# Fitting a minibinder to a PqqD family protein

The starting design is a 71-residue minibinder that lays a beta sheet against its target, a PqqD family protein from Thermoprotei.

Target sequence: MSGKVATTYERVKELKPSKAGSELGFDGQNYLVALSENDVYALAAGAYYVWSLCNGEKTVEQIVKEITTELSSVSESKEKIEEEELREPVALILEQLARVGLISYK

Starting binder: KKKKLIKIIEFFFIKLKGKYFLVFAEAYKDENGNYYPPSFEIFAADGGEISEKEYEEVAKIAYEEMEKLLQ

The binder's first strand pairs with the target through backbone hydrogen bonds, from binder K7 and I9 to target A42 and A44. Binder F11, F13, L22, F24 and F43 cover a helical surface that includes target L86, P89, L92, I93, Q96 and L97.

All structures and binding changes here are computed predictions, not measurements. Each step mutates the baseline, meaning the best design so far. Mutations always belong to the binder.

## The sheet face and the paired strand

Problem: Does K4→R + F11→Y + F24→M outperform the starting design?

Solution: Yes, predicted binding is far better, and this becomes the baseline. Binder Y11 keeps the phenylalanine's contacts with target A47, I93 and L97, while its hydroxyl offers a polar partner to Q96, with which it now hydrogen-bonds. Flexible M24 touches target L92 as well as Q96, and R4 bonds to the backbone of target E37, which K4 only grazed. Elsewhere, binder E26 gains a hydrogen bond to target Q96. The mutations arrive together, so none gets sole credit.

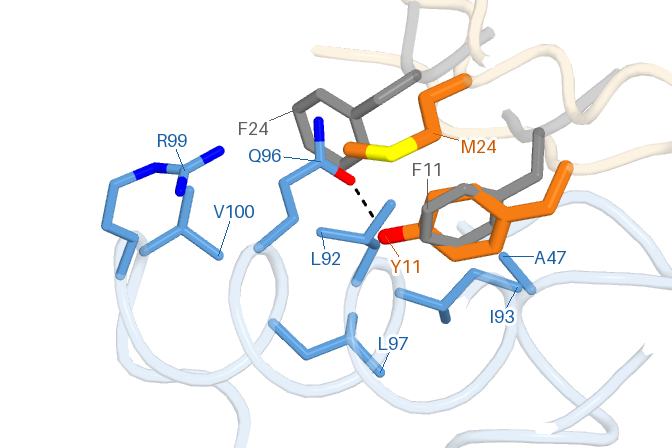
F11→Y and F24→M near target A47, L92, I93, Q96 and L97, with old side chains gray, new ones orange and target residues blue. In every panel, a dashed line is a polar contact in that particular model; the description keeps to bonds found in a majority of the models.

Problem: Does R4→K + I8→A + E26→K hold the target more firmly than the baseline does?

Solution: No, far less firmly in the prediction. In the baseline, R4 bonds to target E37, I8 rests on target A42 and E26 bonds to target Q96. The variant has no reliable placement, so its contacts are unknown, but lysine cannot accept a hydrogen bond as glutamate can.

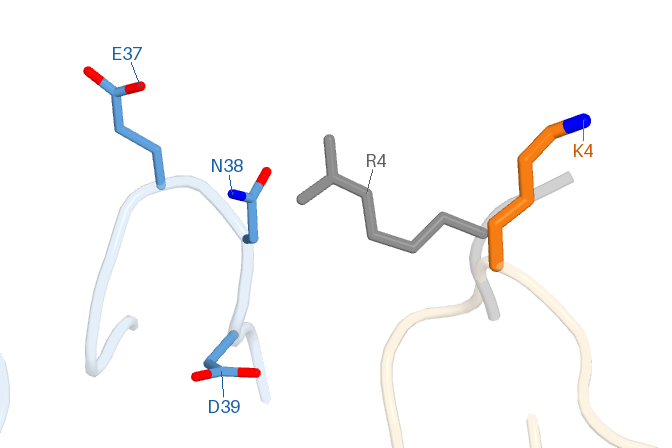
R4→K, overlaid on the baseline's pose, beside target E37, N38 and D39.

Problem: I9→V + E10→F + L69→Y: good idea or bad idea for binding?

Solution: Bad idea; predicted binding drops sharply, and no convincing complex forms. Baseline I9 lies against target Y41 and L43, L69 touches target A44, and E10 hydrogen-bonds to the backbone of target G46 and A47. That pair sits at the start of a helix, where exposed amides suit a carboxylate. Phenylalanine cannot supply one, which may contribute to the loss.

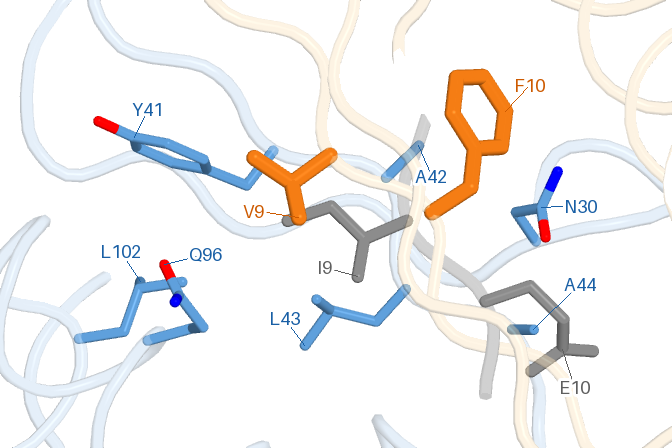
I9→V and E10→F along target Y41, A42, L43 and A44.

Problem: Does R4→Q + L22→F bind better than the baseline?

Solution: No, it is predicted to underperform. Q4 gives up the arginine's bond to target E37. F22 touches target P89 and I93 just as leucine does, but binder Y11 loses target L97. The larger ring may disturb nearby packing without adding a partner.

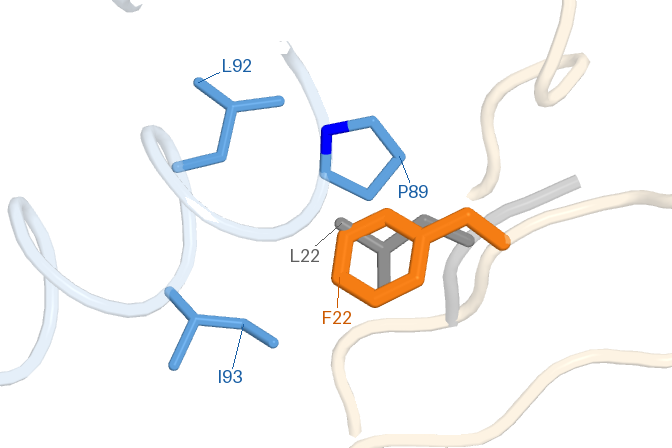
L22→F beside target P89, L92 and I93.

Problem: Is the target held more tightly after E10→S + Y11→R + F43→H?

Solution: No, the modelled grip is much weaker, and the binder's position is uncertain. The mutations remove E10's carboxylate, Y11's ring from target I93 and L97, and F43's nonpolar cover for target L92. Burying a charged arginine in Y11's greasy site would probably be costly.

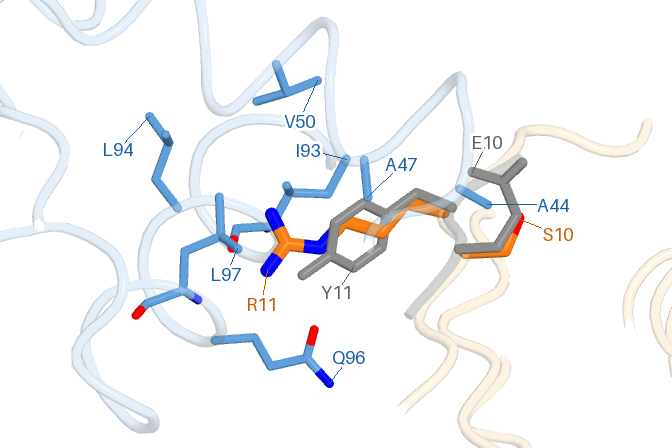
Y11→R and E10→S, overlaid on the baseline's pose, near target A44, A47, I93, Q96 and L97.

Problem: Is I9→Y + Y20→H a good move for binding?

Solution: It is: predicted affinity rises, and both mutations join the baseline. Y9 preserves the strand pairing and the contacts with target Y41 and L43, then extends to Q96, V100 and L102. The larger side chain seems to fill space that isoleucine leaves open, although its effect is not isolated. H20 keeps target I81 but lets go of E85. Binder I6 replaces K7 against target Y41, and binder L69 leaves target A44.

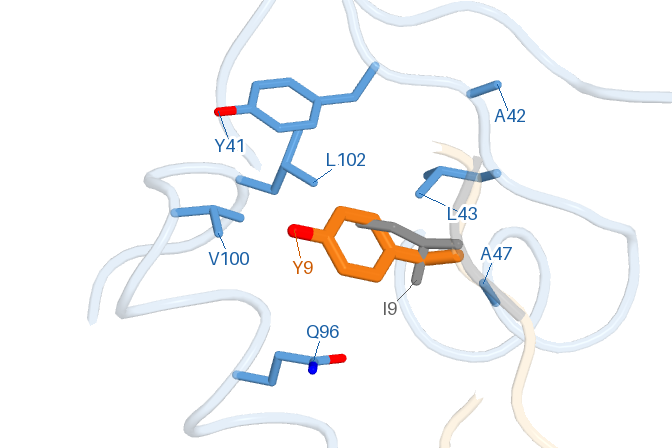
I9→Y among target Y41, L43, Q96, V100 and L102.

## The polar rim and the central patch

Problem: Does E26→Q + K29→R + F43→D outperform this baseline?

Solution: No, it falls far short in the prediction. Baseline E26 bonds to target Q96, K29 forms a salt bridge with target D27, and F43 covers target L92. With no trustworthy structure for the variant, the cause is a guess: arginine keeps the positive charge, whereas aspartate is a poor neighbor for leucine.

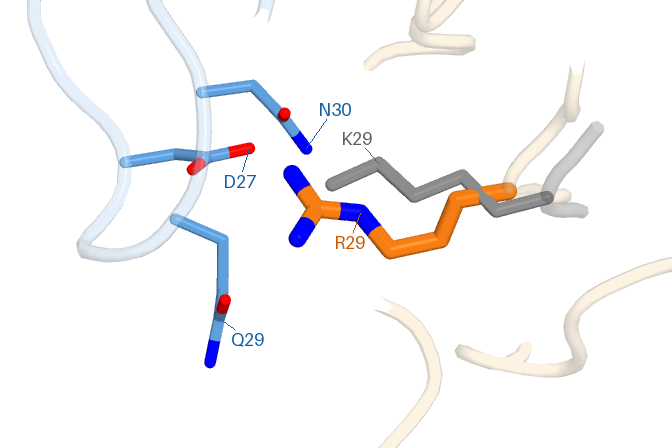
K29→R, overlaid on the baseline's pose, near target D27, Q29 and N30.

Problem: Does E10→F + F43→Y + L69→Q leave the target more firmly bound?

Solution: No, computed binding is much looser, with no settled arrangement. L69 only brushes target Q29 in this baseline, so likelier causes are the loss of E10's backbone bonds or the hydroxyl added to F43 beside nonpolar target L92.

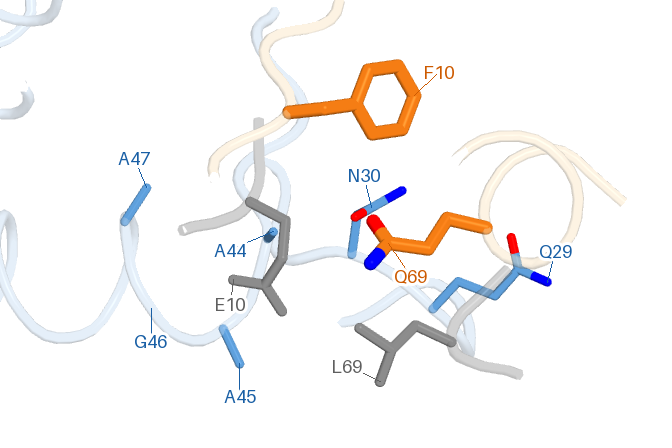
E10→F and L69→Q near target Q29, A44, G46 and A47.

Problem: Y11→Q + M24→I + L69→N: helpful or harmful?

Solution: Very harmful to predicted binding, and the new contacts cannot be trusted. Glutamine can hydrogen-bond, but it lacks the broad ring that Y11 sets against target A47, I93 and L97. Branched isoleucine may also fit target L92 and Q96 less easily than methionine does.

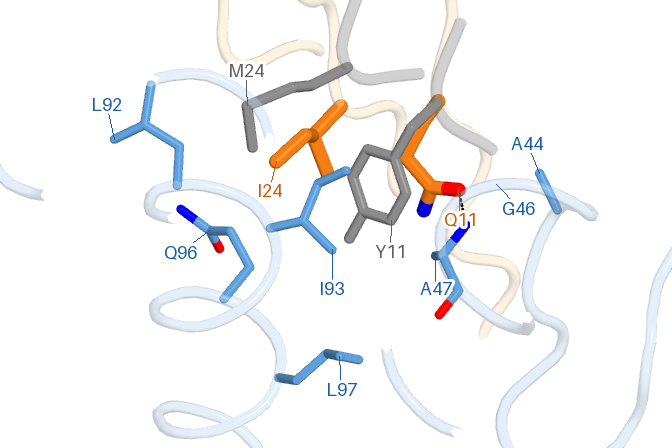
Y11→Q and M24→I facing target A47, L92, I93, Q96 and L97.

Problem: Can Y9→F + Y11→I + L70→Y beat the baseline?

Solution: No, it is predicted to do far worse. F9 retains the strand pairing and most of the packing but loses target Q96. I11 touches target A47, V50 and I93, giving up L97 and the bond to Q96. Y70, like the leucine, merely skims target Q29. Despite some new packing elsewhere, binder F13 also comes away from target L86 and P89. The pattern suggests that the tyrosines' reach to target Q96 matters.

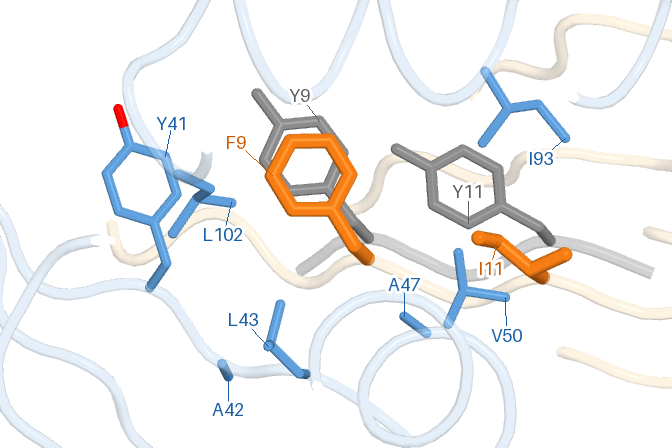
Y9→F and Y11→I near target Y41, L43, A47, V50, I93 and L102.

Problem: Does L22→M + E41→D give a firmer hold?

Solution: No, the expected hold is weaker. M22 keeps the leucine's partners, target P89 and I93, while D41 loses a faint contact with target Q96. Binder Y11 again parts from target L97, as it does in the F22 variant, so leucine at binder position 22 may help seat that ring.

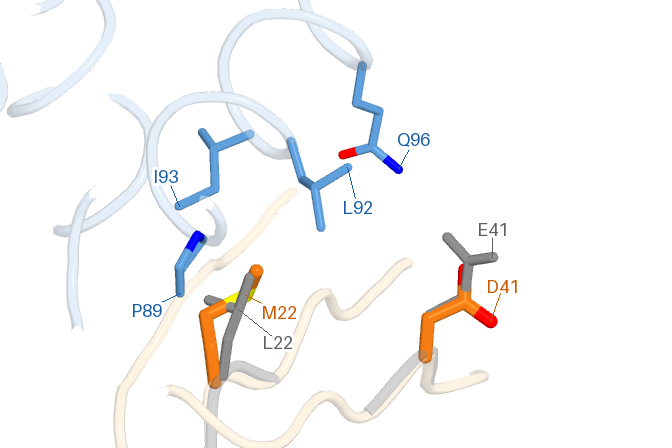
L22→M and E41→D beside target P89, L92, I93 and Q96.

## The flanking loops and the helix contacts

Problem: K7→H + F13→Y + A45→W: good or bad for binding?

Solution: Bad; predicted affinity falls steeply, and the binder finds no dependable position. Baseline K7 bonds to target A42 through its backbone, which histidine could also do. F13 nestles against target I81, L86 and P89, and binder A45 touches target E85, so an added hydroxyl and a bulky tryptophan might crowd that area.

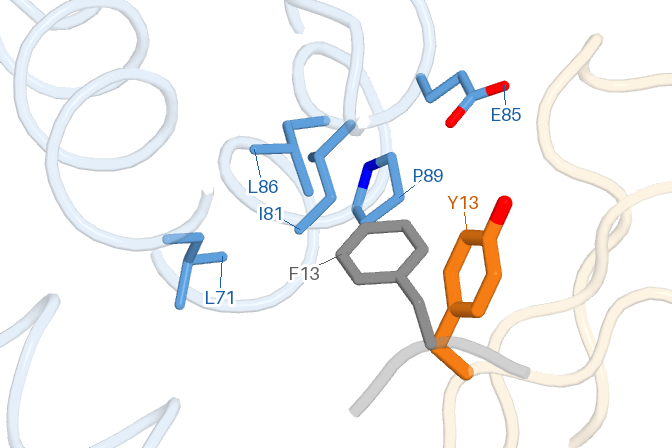
F13→Y among target L71, I81, E85, L86 and P89.

Problem: Does F13→R + K15→R + L70→F outdo the baseline?

Solution: No, it underperforms by a wide predicted margin. Baseline K15 bonds to the backbone of target K78 and leans on E79, while L70 hardly meets the target. The variant's geometry is unresolved, but putting a charge in F13's hydrophobic site is a plausible cause.

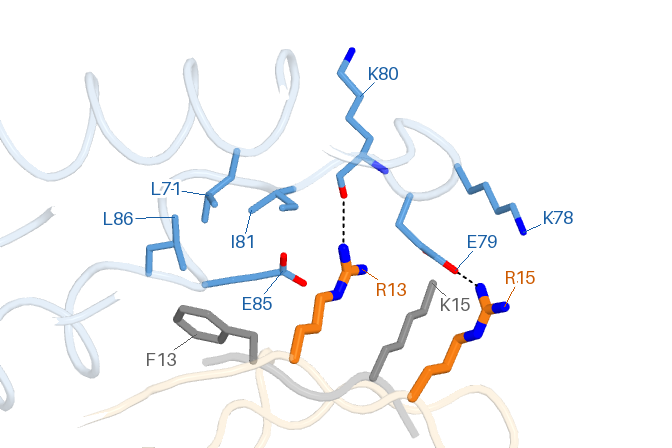
F13→R and K15→R near target L71, K78, E79, I81 and L86.

Problem: Is the target bound more firmly with E10→I + L69→W?

Solution: No, far less firmly by computation, and no clear binding mode emerges. Isoleucine cannot reproduce E10's hydrogen bonds to target G46 and A47. Tryptophan also adds bulk where L69 has only a glancing contact with target Q29.

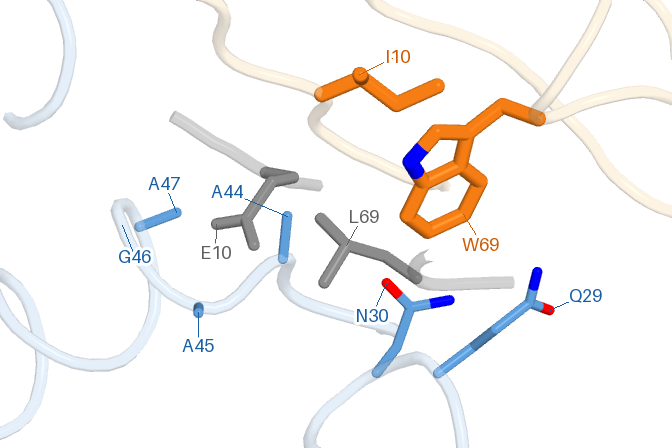
E10→I and L69→W beside target Q29, A44, G46 and A47.

Problem: Is M24→V + E26→D + L69→F a good idea?

Solution: No, modelled binding drops a long way. Baseline M24 and E26 both reach target Q96, and their shorter replacements may fail to span the gap. The variant's placement is too uncertain to confirm this.

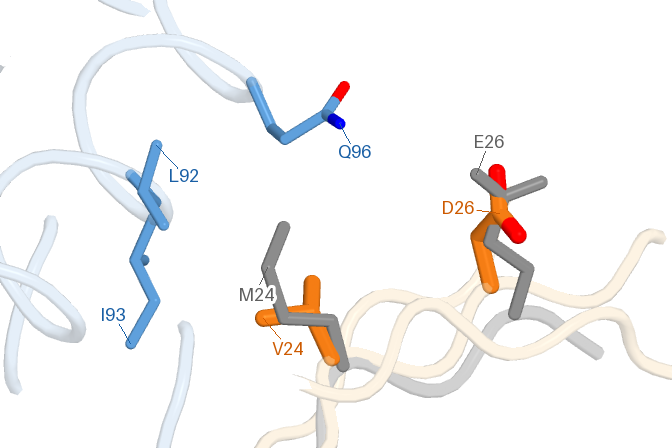
M24→V and E26→D opposite target L92, I93 and Q96.

Problem: Does E10→A + L69→S outperform the baseline?

Solution: No, it is predicted to bind far worse, with no credible docked structure. Alanine cannot make E10's bonds to target G46 and A47, and serine replaces a leucine that scarcely contacts the target. Small replacements for E10 fare as poorly as large ones, pointing to the missing carboxylate, though E10 is never mutated alone.

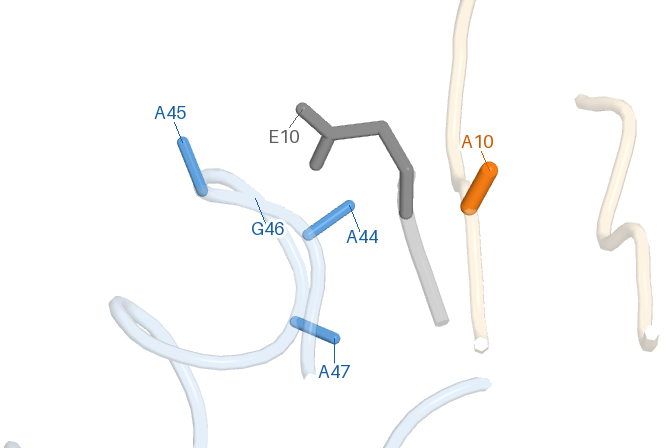
E10→A beside target A44, A45, G46 and A47.

Problem: Does K15→L + E41→D + A45→L tighten the hold on the target?

Solution: Yes, the predicted hold is firmer, and all three mutations are kept. Binder L45 reaches target I81 and P89 in addition to the alanine's partner, E85. L15 loses the bond to target K78 but stays against E79, and D41 has no lasting contact. Binder H20 gains target E79, while binder F13 releases target P89. The leucine's wider packing at position 45 is a plausible source of the gain, but it is not tested separately.

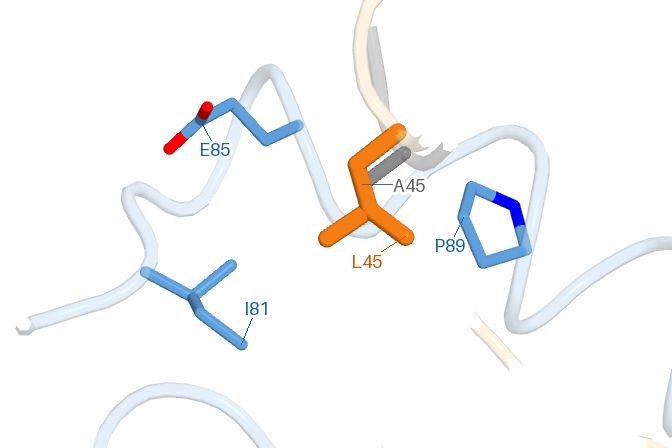
A45→L beside target I81, E85 and P89.

## The whole interface

This last baseline is the best design overall. It carries K4→R + I9→Y + F11→Y + K15→L + Y20→H + F24→M + E41→D + A45→L, has a confidently modelled interface, and is predicted to bind far better than the start.

Final binder: KKKRLIKIYEYFFILLKGKHFLVMAEAYKDENGNYYPPSFDIFALDGGEISEKEYEEVAKIAYEEMEKLLQ

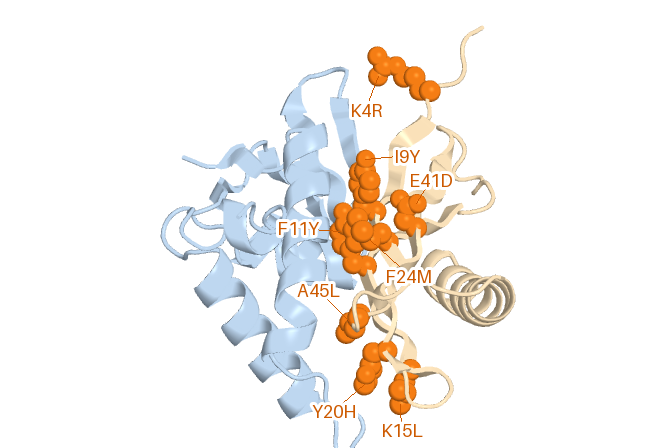
The final complex, with the target pale blue, the binder pale orange and side chains that differ from the start as orange spheres.

## What this target wants from a binder

The predictions favor a strand paired with target A42 and A44, carrying tyrosines at binder positions 9 and 11. Their rings cover hydrophobic surface and reach target Q96, which binder M24 and E26 also engage. Between the tyrosines, glutamate at position 10 suits the backbone of target G46 and A47.

Around that center, the predictions favor nonpolar side chains: binder F13 and L45 near target I81, binder L22 on target P89 and I93, and binder F43 on target L92. At the rim, binder K29 pairs with target D27.

They disfavor designs that remove the binder's E10 carboxylate, put charges at positions 11, 13 or 43, lose the ring at 11, shorten 24 and 26, or replace L22. Every step combines mutations, so these position-by-position preferences remain inferences.